# Substitutions in a minibinder against DNA primase

The surface of DNA primase covered by this binder consisted of helices and neighbouring loops, with hydrophobic side chains lying among polar and charged ones. The binder was a helical miniprotein of 77 residues. All structures and effects on binding were computed predictions, not measurements.

Target sequence: MQEVSPQILADEQPQMIEVTLSEFDELVLDKKALDRLIENPDFNRIIIGKYFALESDRLVGLIKSTNTAAIRDRATIVEKLAGIGYMEAFLRQLGTSLTGIDNPEQRLELLRQIDEFNKQEIETVEGV

Starting binder: SRDNLARALLELAADEDEDSAAAELLRTMAEKSRRMSDKEELAREFVRSAFRLLRNGRISFGEFVRLVIAFLRALRQ

Structure prediction before any mutation:
């Protein structure tokens, strides 16, 4: 019965919450940074407009070409297209994964559920 | 028993997509539950492992909340 002491349970509660809150704060900073990045005019001009859109169009055009150099370089062209796709997917996945992380109501609900579990564990251990 | 907890965790894993990070984590925890009976340690390891998946983008925040709640409920049975 490692959890028989109320002092041990109390210490673990603050430790568990502190670790979770601290690491959540890093993800909230990532969410805020991503939001600023996506709204940034230079990012939209250079990365979205040129890299994701125009360079992708150029590479697709090279795939369609019967030019001897384009045919010779097809493996490299495909690799460059895949790289653009991976970058787009990373940004989309990050935004989707962090949806809600900066919402204090969702954090409070998670903490409430954890507190409810810990409260029942304390009562079970001490009552028995 | 340890077998009852491991079975419950494998049932949770079966409710997830077979090749998902969530299913893999739940199967890993089912194996660990056979070797350790300390429910609070299992909960700590699960929460930290699930949070690592969230931090790495393998699950979303909504999935993290759902998985943590489901795991804690399984420990109480």
């Amino acid at each position: 019965m490692q959890e028989v002491s109320p002092q041990i349970l109390a210490d673990e509660q603050p430790q568990m919450i502190e670790v979770t809150l601290s690491e959540f704060d890093e993800l909230v900073l990532d969410k805020k940074a991503l939001d600023r990045l996506i709204e940034n005019p230079d990012f939209n001009r250079i990365i979205i407009g040129k890299y994701f859109a125009l360079e992708s169009d150029r590479l697709v055009g090279l795939i369609k070409s019967t030019n001897t150099a384009a045919i010779r370089d097809r493996a490299t062209i495909v690799e460059k297209l895949a790289g653009i796709g991976y970058m787009e997917a990373f940004l989309r996945q990050l935004g989707t994964s962090l949806t809600g992380i900066d919402n204090p109501e969702q954090r409070l609900e998670l903490l409430r559920q954890i507190d409810e579990f810990n409260k029942q564990e304390i009562e079970t251990v001490e009552g028995v | 028993s340890r077998d009852n907890l491991a079975r419950a965790l494998l049932e949770l894993a079966a409710d997830e997509d077979e090749d998902s990070a969530a299913a893999e984590l739940l199967r890993t925890m089912a194996e660990k539950s056979r070797r350790m009976s300390d429910k609070e340690e299992l909960a700590r390891e699960f929460v930290r492992s699930a949070f690592r998946l969230l931090r790495n983008g393998r699950i979303s925040f909504g999935e993290f909340v759902r998985l943590v709640i489901a795991f804690l409920r399984a420990l109480r049975q």

At the start, F51, L54 and R55 in the binder's third helix lay against target L27. In its fourth helix, F61 and F64 met target F24, while L72, L75 and R76 gathered around target F117. Each round modified the working design, the best one so far, and was judged against it.

## Round 1: L54F, F61V and F64H

With L54F, F61V and F64H introduced, predicted affinity fell. Binder L54 had touched target L27, both phenylalanines had touched target F24, and F61 had also reached target G100, I101 and Q106. The variant could not be placed reliably, so its contacts were unknown, and the starting design was retained.

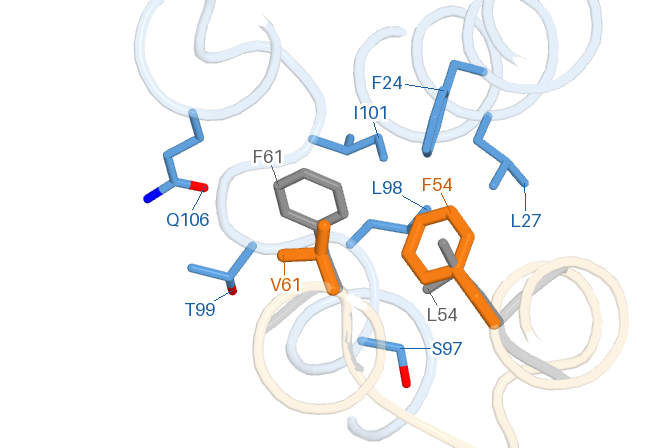
F61V and L54F overlaid on the earlier pose near target F24, L27 and I101, with old side chains gray, new ones orange and target residues blue. Dashes in these pictures mark polar contacts in a single prediction; the text counts only contacts that most of the models share.

## Round 2: L54N

The predicted effect of L54N on binding was strongly positive. In helix 3, the leucine had rested on target L27, whereas the asparagine lay against target S97 and hydrogen-bonded to its backbone. Binder F61 gained a backbone hydrogen bond with target T99 and traded contact with target Q106 for R107. A short amide able to pair with the backbone probably helped seat this region. The variant became the working design.

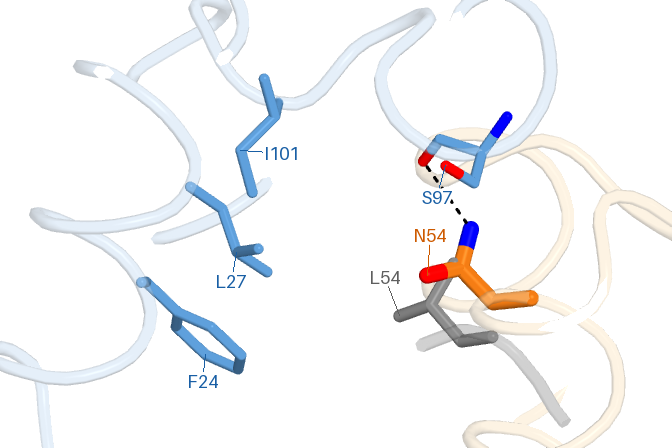
L54N beside target F24, L27, S97 and I101.

## Round 3: N56G, S60T and G62D

Together, N56G, S60T and G62D brought a predicted gain in complex formation. Binder position 56 still only grazed target Q93, and loop position 60 still rested on target T99. In helix 4, D62 kept the backbone hydrogen bond to target T99 and added packing and a hydrogen bond with target Q106. That bond may have helped, although no substitution was tested alone. All three were carried forward.

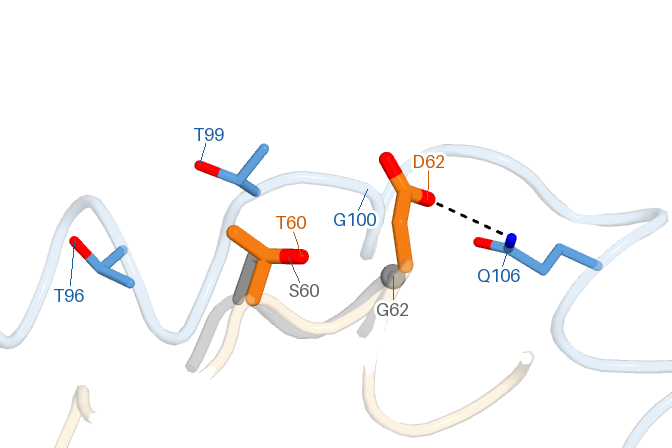
G62D and S60T near target T99, G100 and Q106.

## Round 4: R44I, F61M and L72N

The R44I, F61M and L72N substitutions severely hurt predicted binding and were discarded. Binder R44 had made only glancing contacts, but F61 had nestled among target F24, G100, I101 and R107, and L72 against target Q113, I114 and F117. No dependable bound arrangement emerged, perhaps because two hydrophobic contacts of helix 4 were disturbed at once.

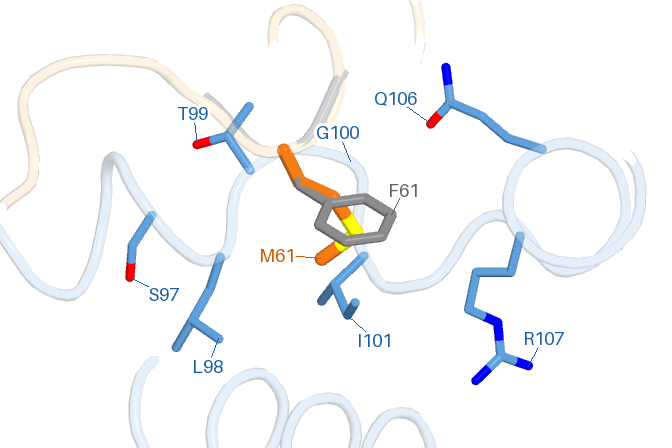
F61M overlaid on the earlier pose, near target G100, I101 and R107.

## Round 5: N54E and G57P

With N54E and G57P in place, modelled affinity fell sharply, and neither was kept. Binder N54 had bonded to the backbone of target S97, with loop residue G57 close by. The variant's position was uncertain, but a charged glutamate cannot donate a hydrogen bond as asparagine can, and proline may have strained the loop.

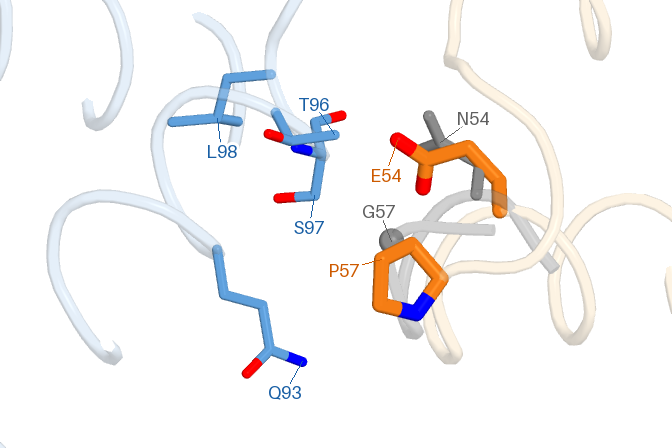
N54E and G57P near target Q93, T96 and S97.

## Round 6: G57Q and D62G

The computed effect of G57Q with D62G was strongly negative. Where the binder's loop glycine had hardly met the target, Q57 pressed against target F90, Q93, L94 and S97. Meanwhile, binder position 62 lost its hold on target Q106, and F61 lost target R107. The added bulk may have displaced the loop despite making new contacts. The pair was dropped.

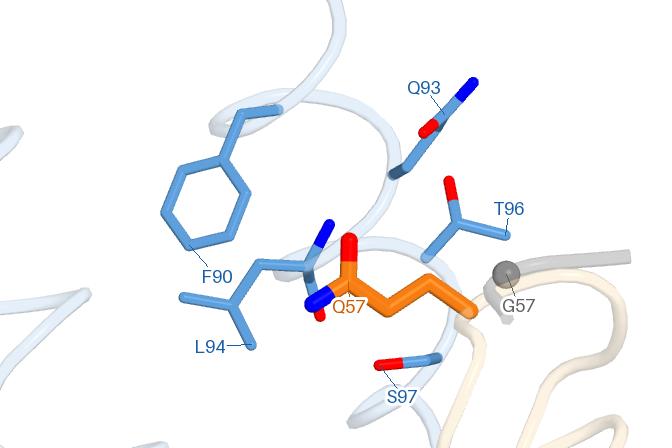
G57Q beside target F90, Q93, L94 and S97.

## Round 7: R55M and F64N

For R55M and F64N, the predicted consequence was a large loss of binding. Binder M55 preserved the arginine's contact with target L27 but not its hydrogen bond to target S97, and neighbouring N54 ceased to pack there. Binder position 64 touched the target only lightly in either form, so its ring may have mattered more for supporting the fold. The working design stood.

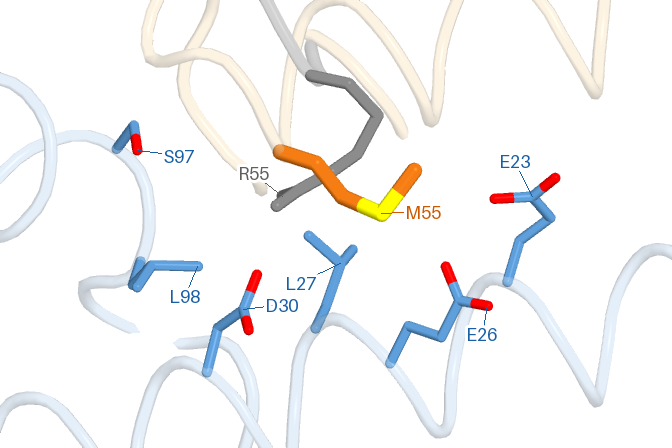
R55M near target E23, L27 and S97.

## Round 8: S33A

The S33A substitution was about neutral for predicted binding and was not adopted. Neither side chain at this helix 2 position made lasting contact with the target. A salt bridge appeared between binder R76 and target E116, without evident benefit.

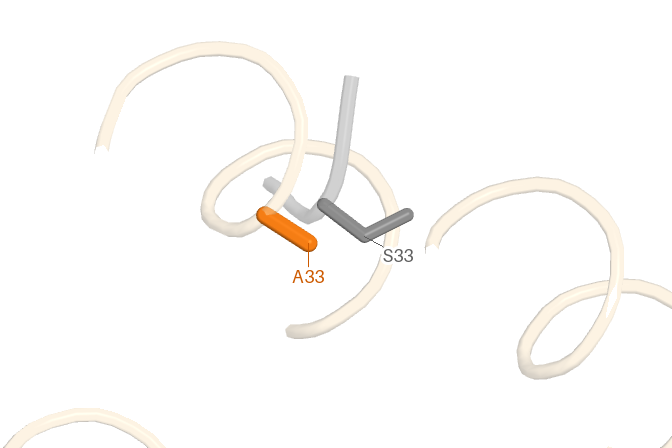
S33A, with no target residue near enough to be drawn.

## Round 9: R44W, N54F and F61Q

With R44W, N54F and F61Q introduced, predicted affinity dropped steeply, and the variant was set aside. Binder R44 had been peripheral, but the other substitutions removed the amide that bonded to target S97 and the ring that met target F24 and I101. Either loss could have mattered, though the modelled complex was too uncertain to tell.

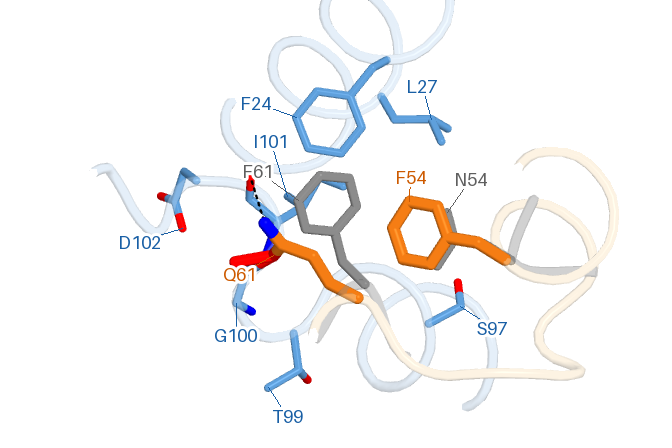
F61Q and N54F near target F24, S97 and I101.

## Round 10: E40D

The effect of E40D on modelled binding was roughly neutral. In helix 3, the glutamate had skimmed target F117 and E121, and the aspartate sat near the like charge of E121. Exchanging one acid for another at this edge apparently mattered little, and E40 stayed.

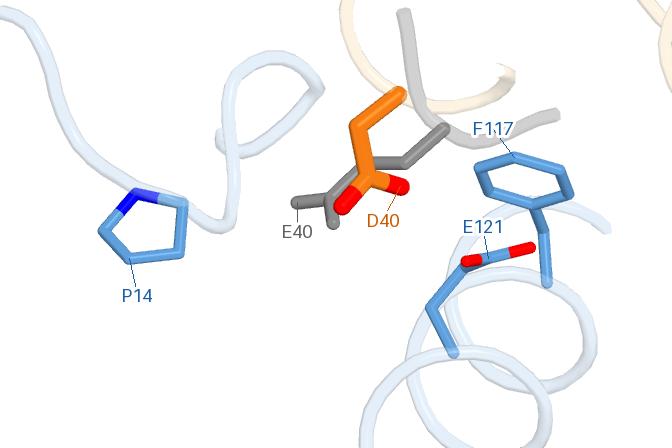
E40D beside target P14, F117 and E121.

## Round 11: E40R and D62G

Pairing E40R with D62G made no clear difference to predicted complex formation. Binder R40 now lay against the oppositely charged target E121, while G62 kept its backbone bond to target T99 but gave up target Q106. A gain and a loss may have cancelled, or both may have been small. The pair was not retained.

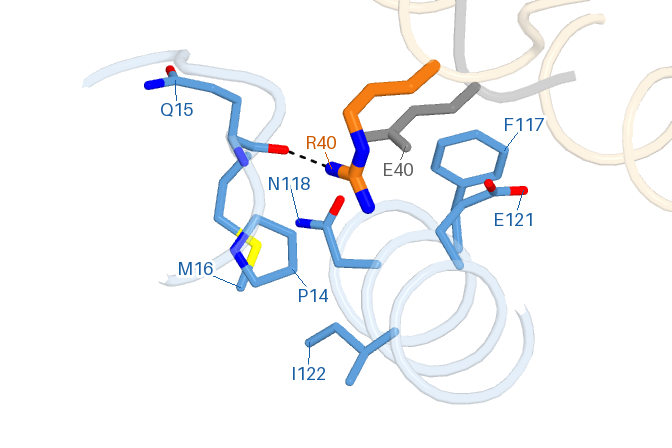
E40R near target P14, Q15 and E121.

## Round 12: D38M, F64R and R73M

The D38M, F64R and R73M substitutions greatly weakened predicted binding and were rejected. Binder loop residue D38 had lacked a steady partner, and F64 and R73 had only brushed target L110 and Q113, respectively. These contacts did not explain the result, and the variant could not be positioned with confidence. A charge at position 64 may have suited its hydrophobic surroundings poorly.

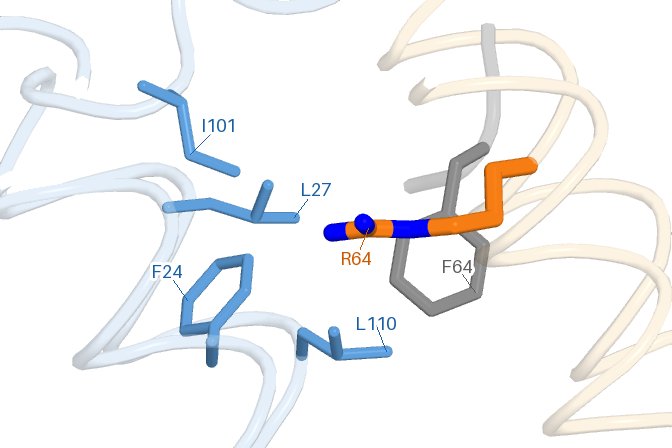
F64R near target F24, L27, I101 and L110.

## Round 13: E40R and L75A

With E40R and L75A introduced, predicted affinity rose. Binder R40 reached target P14, Q15 and E121, while A75 in helix 4 still touched target F117. Binder R44 gained contact with target I17, and R76 gained packing on target F117 and a backbone hydrogen bond to Q120. The smaller alanine may have let the helices settle closer as the arginine supplied a complementary charge, but neither was tested alone. Both entered the working design.

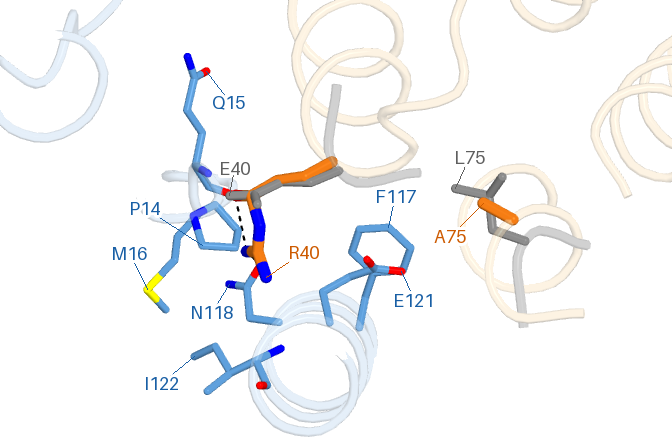
E40R and L75A with target P14, Q15, F117 and E121.

## Round 14: E41D and F61Y

The predicted effect of E41D with F61Y was negative. Binder position 41 lost a faint contact with target Q15. Binder Y61 kept the backbone bond to target T99 and the packing on G100 and I101, but no longer met target F24 or R107, suggesting that the hydroxyl fitted poorly. Helix 3 also lost contacts with target I17 and E121. Neither substitution was kept.

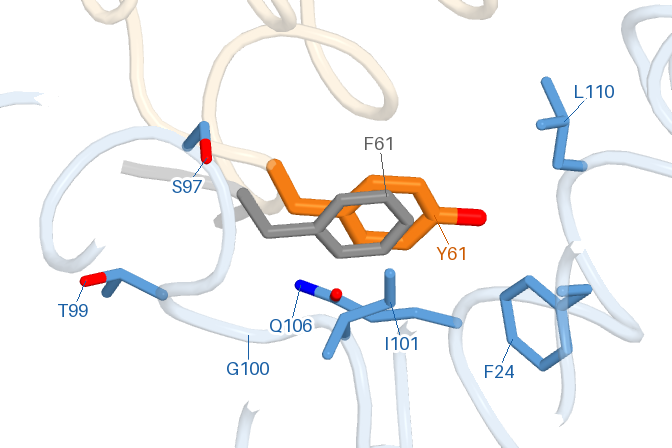
F61Y among target F24, T99, G100 and I101.

## Round 15: A43L

The computed consequence of A43L for complex formation was a loss. In helix 3, alanine had touched both target I17 and F117, whereas leucine touched only F117. Binder R40 and R44 also parted from target E121 and I17, respectively, as though the larger side chain propped the helix away. Alanine was retained.

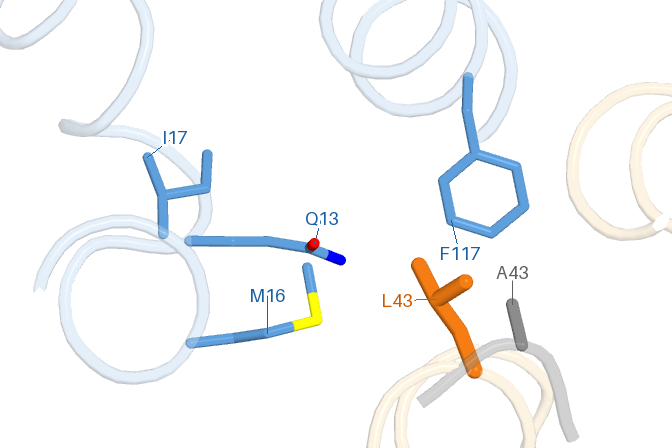
A43L beside target M16, I17 and F117.

## Round 16: A43F and R76Y

The A43F and R76Y substitutions badly hurt predicted binding and were discarded. Like leucine, binder F43 touched target F117 but lost I17. Binder Y76 still met target F117 and Q120 but lacked the arginine's salt bridge to target E116, and the bridge from binder R73 to target E109 also vanished. Crowding and lost charge pairing could both have contributed.

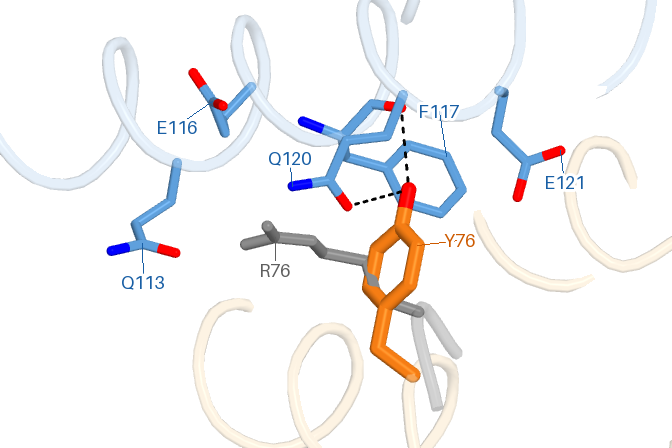
R76Y near target E116, F117 and Q120.

## Round 17: F61L

With F61L introduced, modelled affinity fell. The leucine still touched target F24, G100 and I101 and exchanged target R107 for L27. However, binder F51 lost target F24 and L27, and binder R55 also lost L27. The aromatic ring therefore seemed to support its neighbours' packing as well as its own, and F61 stayed.

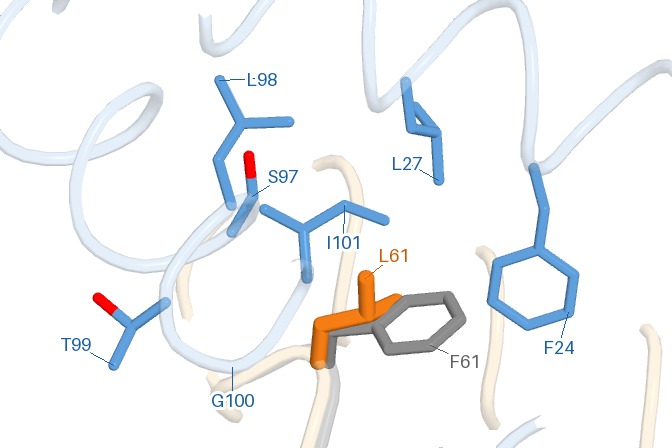
F61L among target F24, L27, G100 and I101.

## Round 18: R40N, R44E and F51S

The effect of R40N, R44E and F51S on predicted binding was strongly negative. The two binder arginines had covered the target loop from P14 to I17, which their replacements scarcely reached. Binder S51 hydrogen-bonded to target E23 instead of covering F24 and L27. Even with a new salt bridge from binder R48 to target E23, polar contacts apparently could not replace the lost packing. The working design was unchanged.

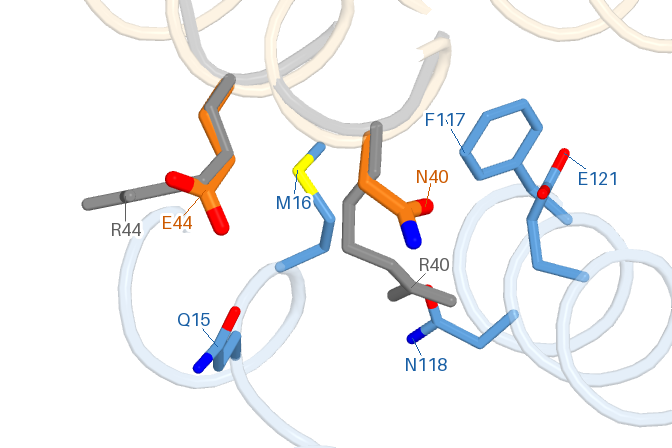
R40N and R44E near target Q15, M16 and E121, with the old binder overlaid on the new pose.

## The final design

The best design overall came from round 13 and carried E40R, L54N, N56G, S60T, G62D and L75A. It was predicted to bind far better than the starting design, and its interface was modelled with confidence.

Final binder: SRDNLARALLELAADEDEDSAAAELLRTMAEKSRRMSDKRELAREFVRSAFRLNRGGRITFDEFVRLVIAFLRAARQ

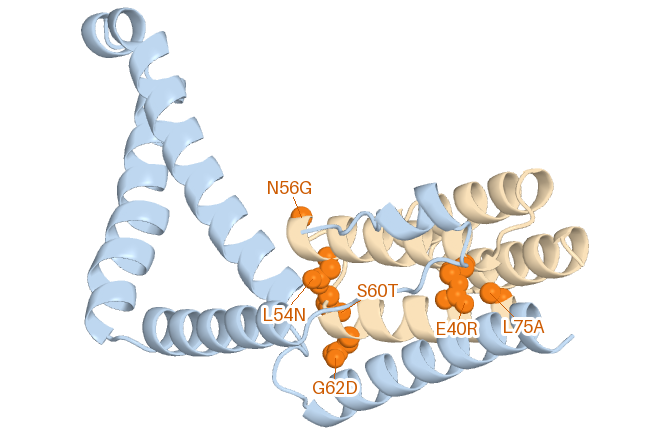
The final complex, with the target pale blue, the binder pale orange and side chains that differ from the start shown as orange spheres.

## What this target wants from a binder

The predictions favored a hydrophobic centre, with binder F51 and F61 against target F24, and V65, V68, I69 and L72 along the target helix bearing L110 and F117. Phenylalanine outperformed leucine at position 61, and every other variant that replaced it also fared worse. Beside this centre, they favored hydrogen bonding from binder N54 and R55 to target S97, and from the backbone at positions 61 and 62 to target T99. Asparagine at 54 gave the only gain traced to a single substitution.

Near target F117, the predictions favored alanine at binder position 43, and alanine at 75 when paired with arginine at 40. Binder R40, R73 and R76 faced target E121, E109 and E116, respectively, matching an acidic rim. The predictions argued against bulk at binder position 43 and, on the weaker evidence of combined substitutions, against replacing loop residue G57 or putting polar side chains at 51, 64 or 72.